Substitutions in a minibinder against baculoviral IAP repeat-containing protein 5.1

The target was baculoviral IAP repeat-containing protein 5.1 from teleost fish: MLKKLLLFLEAMASLNESSARFYSYNKMYSYDTRLQSFADWPFREECQCTPEMMATAGFVHCPSVNEPDVACCFFCLRELEGWEPEDNPWFEHIKRSPNCGFLAMKKDFCELTVAEFYHLEQERLCIYSRKTIHLKIANFRDEVEKTVHYMRTLFD

The starting design was a helical minibinder of 65 residues: DKEELRRLAEEALELIKKSEDGPDYMEAYKLILEYQRKAKTPEERKFAYEMYRQLIRAIRERRKQ

Predicted starting complex, target first:
């Protein structure tokens, strides 16, 4: 069963470049891996949202040029920004994504049965696939809008 | 040491002001991180958080335009 799941996931990756994020975040079930992502996180002392608390809550640090404090849950893909020292990462995660499967886990990752892990990975795949589809639709809509705008300028 | 903290803070705040006209947010962020790594007192650490808040406000103001 696990071998068949792994083969299925590999086939999905080979057919769709957008699945690369799904595979790259598989390692984020590890607390230590999530913690390492916060190497450049500013909230370290005299605060609630430390790297350790962020990682415990399921977050990965996802900085960009104009968004240096974005944190993303590896499971539900909820992105949060505008962090304050007093913020509790676990409570912020529950508030914004109460149905997240990571938050609902009653066990440490290493204690999951194969069946439990399989169901979590099915849920995570659905979440990642839906996000990818929404991004592709949004990009397509943006291109249509640009084309319509350009066509309108031709008919001044 | 305190002179270096002052220089880091001044440069970070200058970049934050310029970032409203241009995109040096990551450089300002790096300077705030360096300041924080060298900060030793609670007051210095609190000041680092205030600089960080100013950076985030500048980023948000630019997005509204």

The site lay across three loop segments of the target: Asp40 to Cys47, Val65 to Asp69, and Glu81 to Pro85. They are rich in acidic residues, mixed with aromatic rings and prolines.

All structures and changes in binding described here were computed, and none was measured. Each trial altered the baseline, meaning the best binder so far, and its substitutions were kept only if predicted affinity rose.

1. Arg53Lys and Arg63Phe changed two arginines in helix 3. The starting design had no reliable modelled position on the target, so neither had assignable contacts. Predicted affinity was lower. The variant could not be placed with confidence either, leaving no contacts to explain the result.

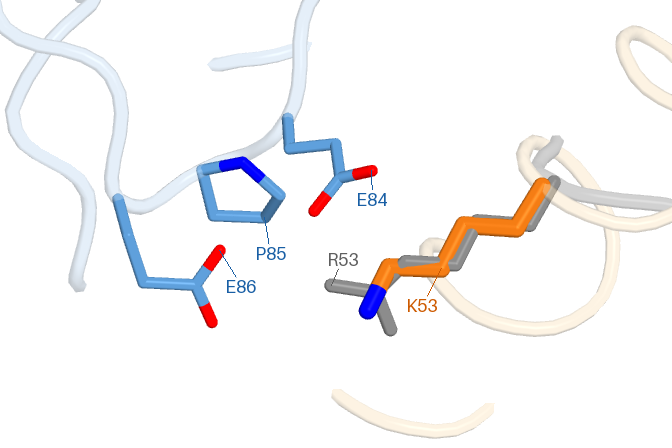
Arg53Lys is shown with target Glu84, Pro85 and Glu86, with the old side chain in gray, the new one in orange and the target residues in blue. In every panel, a dashed line is a polar contact in that particular model; the text follows the consensus of the predictions, so the two can differ.

2. Tyr49His and Glu61Ala were also in helix 3, where the original partners were likewise unknown. The pair lowered predicted affinity. The binding mode remained uncertain, so no structural reason could be given.

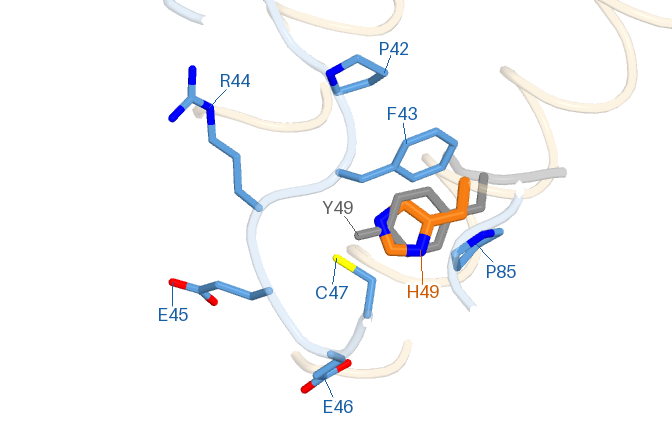
Tyr49His is shown with target Pro42 through Cys47 and Pro85.

3. Arg45His and Ile56Arg replaced two more helix 3 residues with no assignable contacts. Predicted affinity was higher, and both entered the baseline. The binder now had a defined position, with its His45 against target Glu45 and Glu46. Its Arg56 formed salt bridges with target Asp69 and Glu84, hydrogen bonded to the backbone of Gly82 and Trp83, and rested on Gly82. A long cationic side chain probably suited this acidic patch better than isoleucine, although His45 may have shared in the gain.

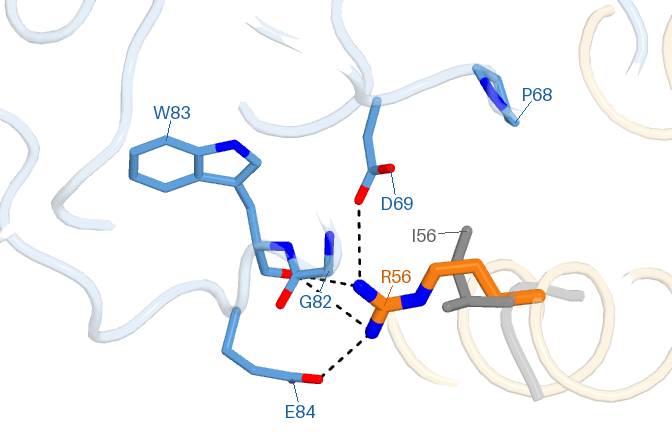
Ile56Arg is shown with target Pro68, Asp69, Gly82, Trp83 and Glu84.

4. Tyr29Met and Gln36Ile were in helix 2. Binder Tyr29 had hydrogen bonded to the backbone of target Asp40 and lain against Pro42 and Pro68, while binder Gln36 had bonded to the backbone of target Pro42. The variant had lower predicted affinity. Met29 touched only target Pro68, Ile36 merely rested on target Pro42, and binder Arg56 lost its bond to target Gly82. Trading hydrogen bonding groups for nonpolar ones was the likely cost.

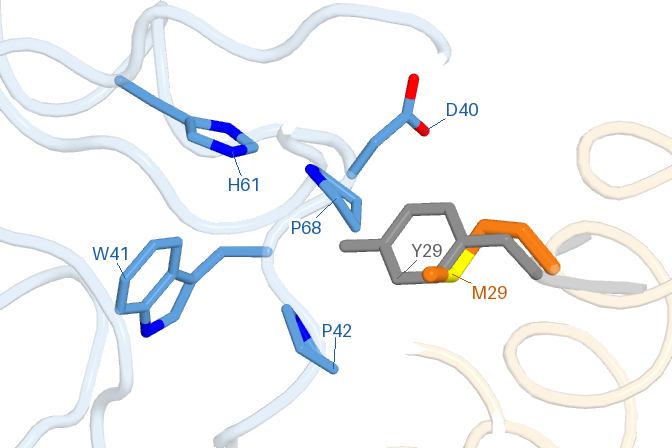
Tyr29Met is shown with target Asp40, Trp41, Pro42, His61 and Pro68.

5. Pro42His and Arg56Val altered helix 3, where the binder's own Pro42 had touched target Glu46 and its Arg56 had bridged target Asp69 and Glu84. Predicted affinity came out far lower, and the binder could no longer be placed reliably. Valine has neither the charge nor the reach for those salt bridges, a plausible cause, though the proline change could also have mattered.

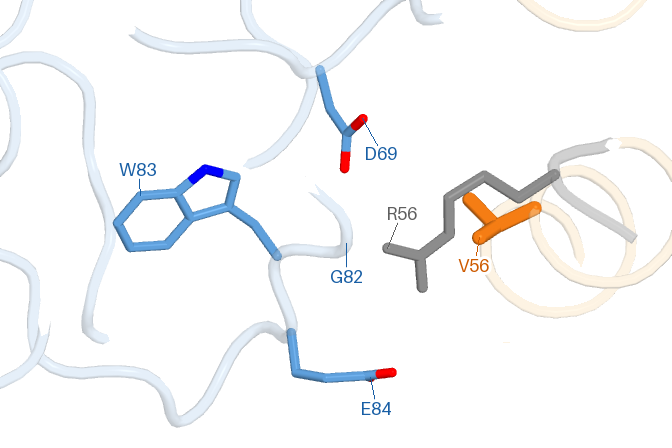
Arg56Val is shown with target Asp69, Gly82, Trp83 and Glu84.

6. Met26Ser, in helix 2, was paired with Tyr49Ala. The methionine had touched target Val65. The tyrosine had lain against target Phe43, Cys47 and Pro85 and hydrogen bonded to the backbone of Arg44 and Glu45. The result was a much lower predicted affinity, with no dependable complex. Shortening both side chains presumably gave up packing, and alanine could not replace the tyrosine's hydrogen bonds.

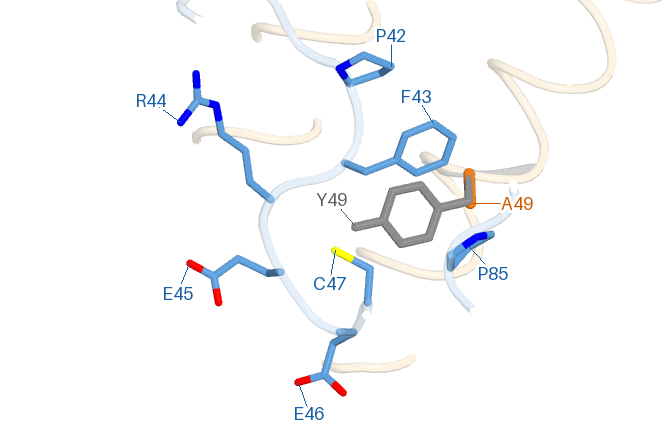
Tyr49Ala is shown laid onto the earlier design's pose, with target Pro42 through Cys47 and Pro85.

7. Tyr49Arg and Arg62Glu, in helix 3, replaced that same tyrosine beside target Phe43 and an arginine with no consistent target partner. Predicted affinity was far lower, and the binding mode was unresolved. Despite the nearby target glutamates, arginine may have fitted poorly between Phe43 and Pro85. The charge reversal at binder position 62 could also have been unfavorable near an acidic surface.

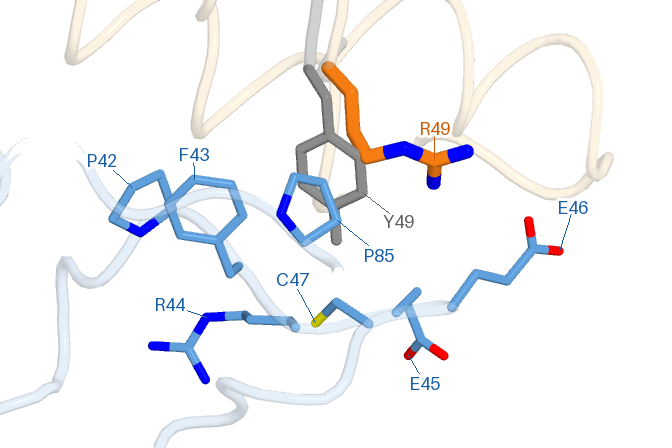
Tyr49Arg is shown with target Pro42 through Cys47 and Pro85.

8. Met26Gln and Tyr49Asn put amides in place of the methionine on target Val65 and the tyrosine on target Phe43, Cys47 and Pro85. Predicted affinity was far higher, and this variant became the baseline. Binder Gln26 still touched target Val65, while binder Asn49 kept the contact with target Phe43 and hydrogen bonded to the backbone of Glu45 and Glu46. Binder Gln36 gained a bond to the backbone of target Trp41, plus a bond and packing with Arg44. Meanwhile, binder Leu33 lost contact with target Pro42, and binder Arg56 lost its bond to target Gly82. The compact asparagine may have let the loop settle more favorably against both helices, but its effect was not separated from that of Gln26.

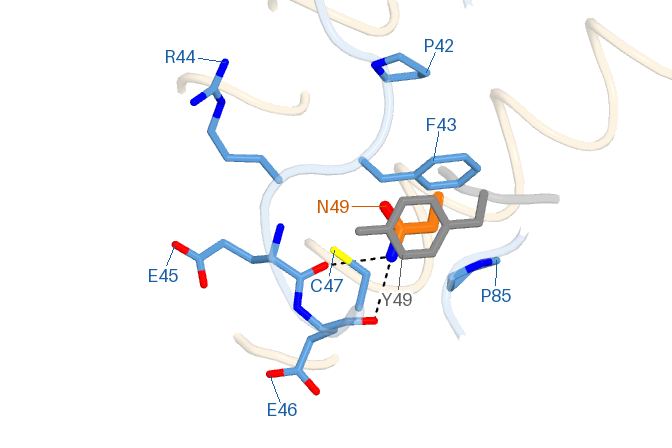
Tyr49Asn is shown with target Pro42 through Cys47 and Pro85.

9. Tyr52Leu and Arg63Gly were in helix 3. The tyrosine had nestled among target Pro42, Phe43, Pro68 and Asp69, hydrogen bonding to the last, and the arginine had formed a salt bridge with target Glu67. Predicted affinity fell sharply, and no trustworthy placement emerged. Leucine probably could not span the two loops as the ring had, while glycine removed a charge and may have loosened the helix.

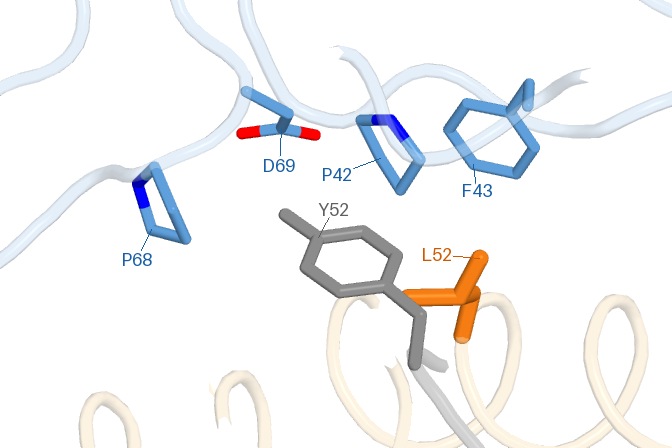
Tyr52Leu is shown with target Pro42, Phe43, Pro68 and Asp69.

10. Lys46Arg and Asn49His replaced a helix 3 lysine resting on target Glu46 and the asparagine bonded to the backbone of target Glu45 and Glu46. Predicted affinity was about the same, so neither was kept. Binder Arg46 formed a salt bridge with target Glu46, and binder His49 touched target Phe43, Glu46 and Pro85 while bonding to the Glu45 backbone. However, binder Gln36 lost its bonds to target Trp41 and Arg44, and binder Arg53 came off target Phe43. Gains and losses may have cancelled.

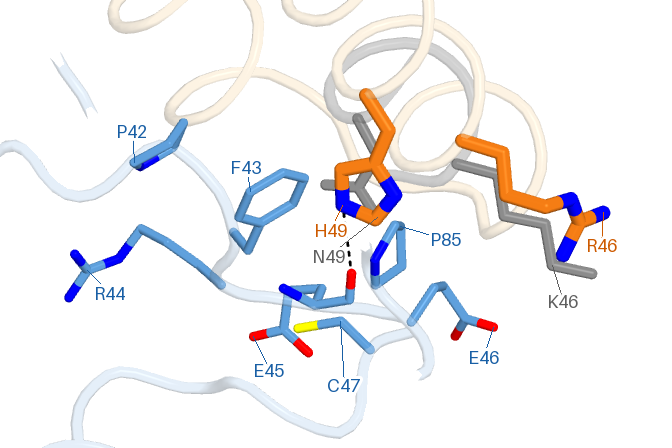
Asn49His and Lys46Arg are shown with target Pro42 through Cys47 and Pro85.

11. Gly22Pro and Ile59Leu changed a helix 2 glycine with no persistent target contact and a helix 3 isoleucine that touched target Asn66. Predicted affinity rose, and both were carried forward. Binder Leu59 reached target Pro68 as well as Asn66, whereas binder Pro22 only grazed target Val65. The added nonpolar contact, a stiffer backbone from proline, or both could have accounted for the gain.

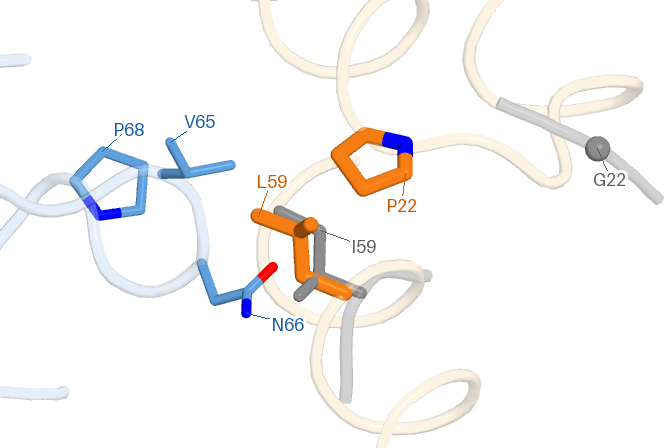
Ile59Leu and Gly22Pro are shown with target Val65, Asn66 and Pro68.

12. Gln36Ala and Pro42Glu removed a glutamine that hydrogen bonded to target Arg44 and the backbone of target Pro42, and the binder proline lying on target Glu46. Predicted affinity was much lower, with no reliable model of the complex. Alanine could not supply those bonds, and the new glutamate may have been repelled by target Glu46.

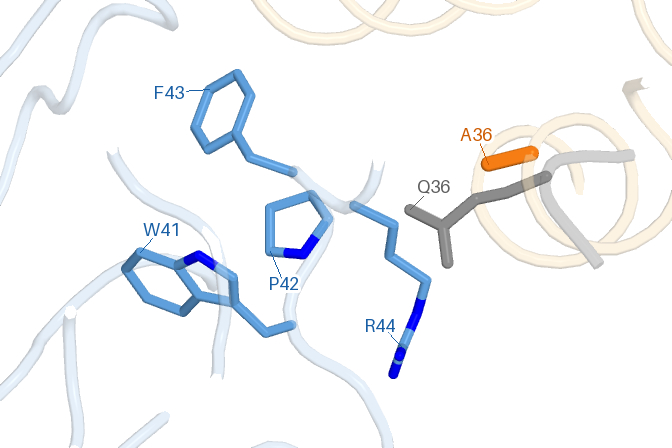
Gln36Ala is shown with target Trp41, Pro42, Phe43 and Arg44.

13. Gln36Tyr and Leu59Asn replaced the glutamine beside target Pro42 and Arg44 and the leucine on target Asn66 and Pro68. This combination gave far lower predicted affinity and left the binder's position uncertain. Tyrosine may have crowded the loop, and asparagine was probably a poorer partner than leucine for a proline ring.

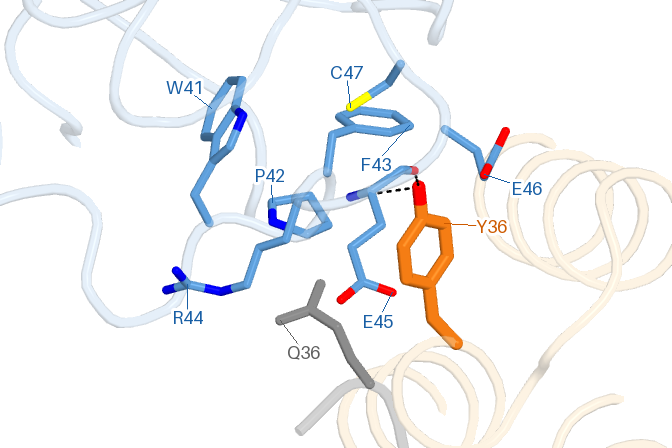
Gln36Tyr is shown with target Trp41 through Cys47.

14. Asn49His was combined with Arg57Lys, also in helix 3. The asparagine had engaged target Phe43 and the backbone of Glu45 and Glu46, while the arginine had no regular partner on the target. Predicted affinity was essentially unchanged, and the baseline stood. Binder His49 made the same contacts as in trial 10. Binder Gln36 lost its bond to target Arg44, and binder Lys46 and Arg53 lost their packing on target Glu46 and Phe43, respectively. Histidine thus appeared tolerable here, perhaps because it retained a backbone hydrogen bond.

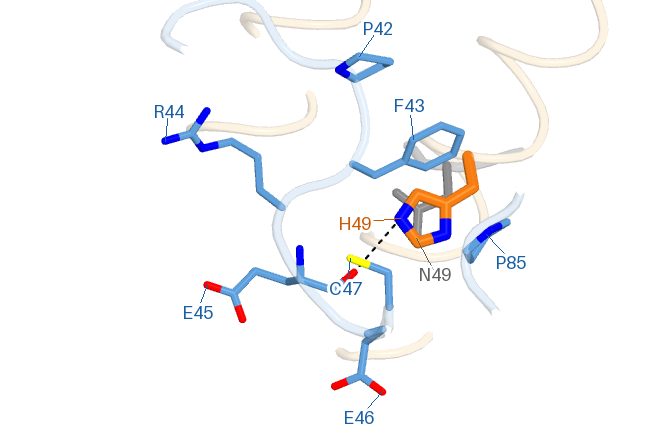
Asn49His is shown with target Pro42 through Cys47 and Pro85.

15. Gln36Glu and Asn49Phe exchanged two amides, the first bonded to target Pro42 and Arg44 and the second to target Glu45 and Glu46. Predicted affinity dropped steeply. Binder Glu36 lay against target Arg44 and bonded to the Glu45 backbone, while binder Phe49 touched target Phe43, Glu46, Cys47 and Pro85 without hydrogen bonding. Binder His45 gained a bond to target Glu45, but binder Lys46 and Arg53 again lost packing. The ring's broader contact apparently could not offset the missing amide bonds, the added negative charge, or both.

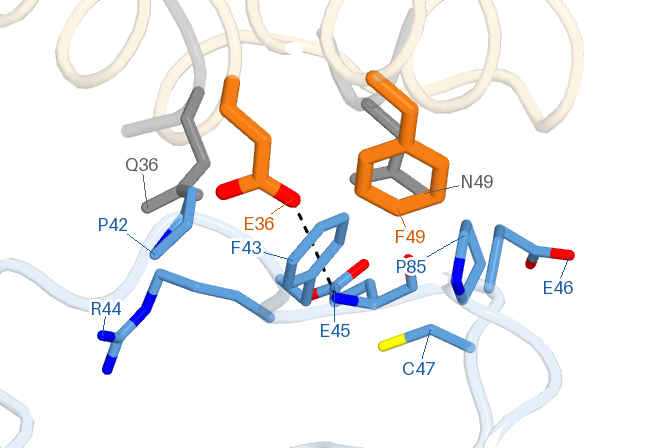
Asn49Phe and Gln36Glu are shown with target Pro42 through Cys47 and Pro85.

16. Gln26Met and Lys46Tyr changed the residues resting on target Val65 and Glu46, respectively. Predicted affinity was lower. The methionine still touched Val65, and the tyrosine both touched and hydrogen bonded to Glu46, so the contacts did not explain the decline. Losing a positive charge near the acidic loop was one possibility, and a preference for glutamine at binder position 26 was another.

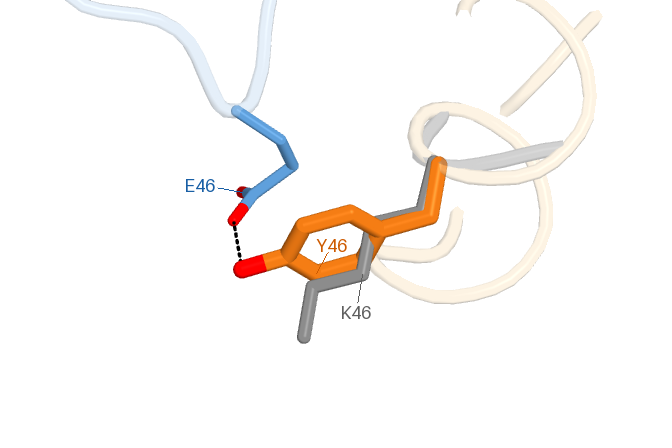
Lys46Tyr is shown with target Glu46.

17. Gln26Leu and Arg56Ile replaced the glutamine on target Val65 and the arginine paired with target Asp69 and Glu84. Predicted affinity ended up far lower. Binder Leu26 made no lasting contact, and binder Ile56 lay against target Pro68, Asp69 and Gly82 without salt bridges. Binder Tyr52 lost its packing on target Pro68 and a bond to Asp69, and binder Gln36 lost its bond to target Arg44. New packing by binder Asn49 and Arg53 around target Pro85 did not compensate. Together with trials 3 and 5, this suggested that Arg56 was an anchor, although it was never changed alone.

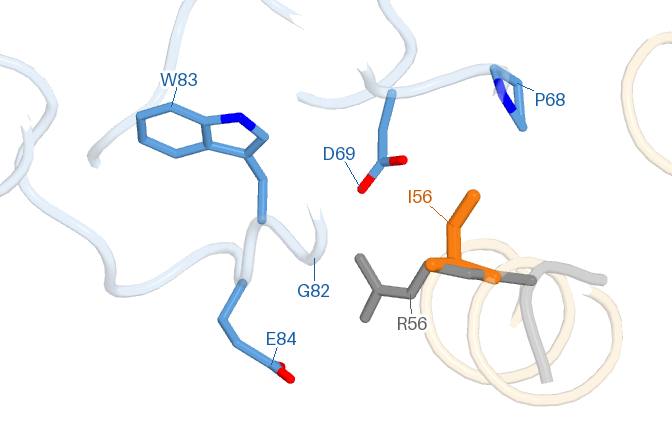
Arg56Ile is shown with target Pro68, Asp69, Gly82, Trp83 and Glu84.

18. Leu33Glu and Gln36Glu were in helix 2, where the leucine had touched target Asp40 and the glutamine had bonded to target Pro42 and Arg44. Much lower predicted affinity followed, and the complex could not be modelled with confidence. Repulsion between the new carboxylates and the acidic loop was a likely contributor.

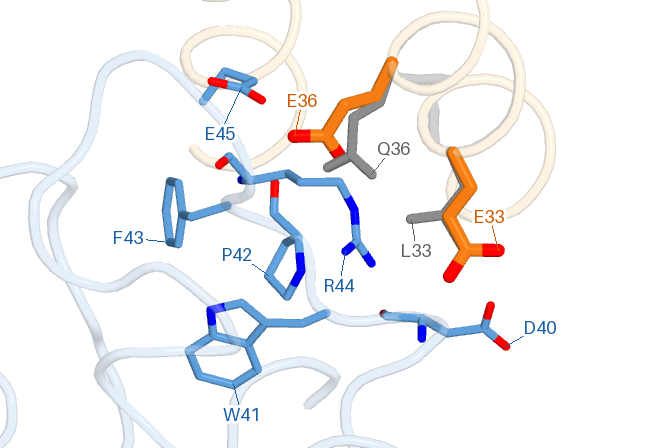
Gln36Glu and Leu33Glu are shown laid onto the earlier design's pose, with target Asp40 through Glu45.

19. Tyr52Gln and Arg56Lys replaced the ring lying among target Pro42, Phe43, Pro68 and Asp69 and the arginine linking target Asp69, Trp83 and Glu84. Predicted affinity was far lower, with no well-defined binding mode. Glutamine lacks the ring's broad surface, and lysine keeps the charge but not arginine's spread of hydrogen bond donors. Either loss could have been responsible.

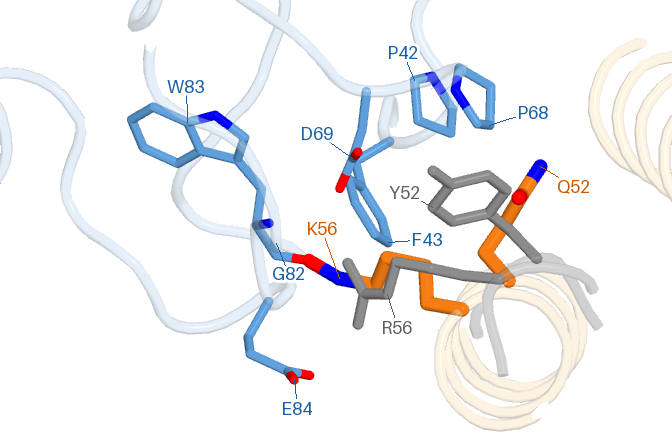
Arg56Lys and Tyr52Gln are shown with target Pro42, Phe43, Pro68, Asp69 and Gly82 through Glu84.

The best design overall came from trial 11 and carried Gly22Pro, Met26Gln, Arg45His, Tyr49Asn, Ile56Arg and Ile59Leu. It had a confidently modelled interface and far higher predicted affinity than the start.

Its sequence was: DKEELRRLAEEALELIKKSEDPPDYQEAYKLILEYQRKAKTPEEHKFANEMYRQLRRALRERRKQ

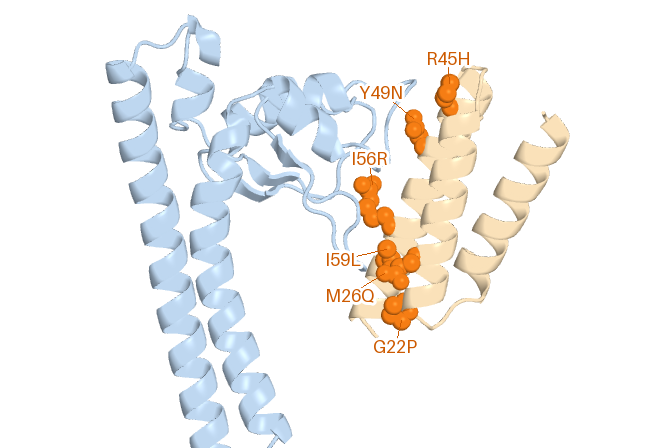
The whole final complex is shown with the target in pale blue, the binder in pale orange and the side chains that differ from the start as orange spheres.

Because substitutions came in pairs, preferences at single positions remained inferences. On binder helix 3, the predictions favored arginine at 56 to bridge target Asp69 and Glu84, and tyrosine at 52 to span the target loops carrying Phe43 and Pro68. At 49 they favored a compact hydrogen bonding side chain, asparagine or histidine, facing the target backbone around Glu45. Binder His45 and Leu59 added packing, while binder Lys46, Arg53 and Arg63 set positive charges beside target Glu46, Glu84 and Glu67, respectively.

On binder helix 2, the predictions favored Tyr29 and Gln36 for bonding to the target backbone, with Gln26 beside target Val65 and Leu33 beside target Asp40. They disfavored variants that added glutamate facing the acidic loop, put nonpolar residues in place of the hydrogen bond donors at binder positions 29, 36 or 49, or gave up the binder's Tyr52 or Arg56.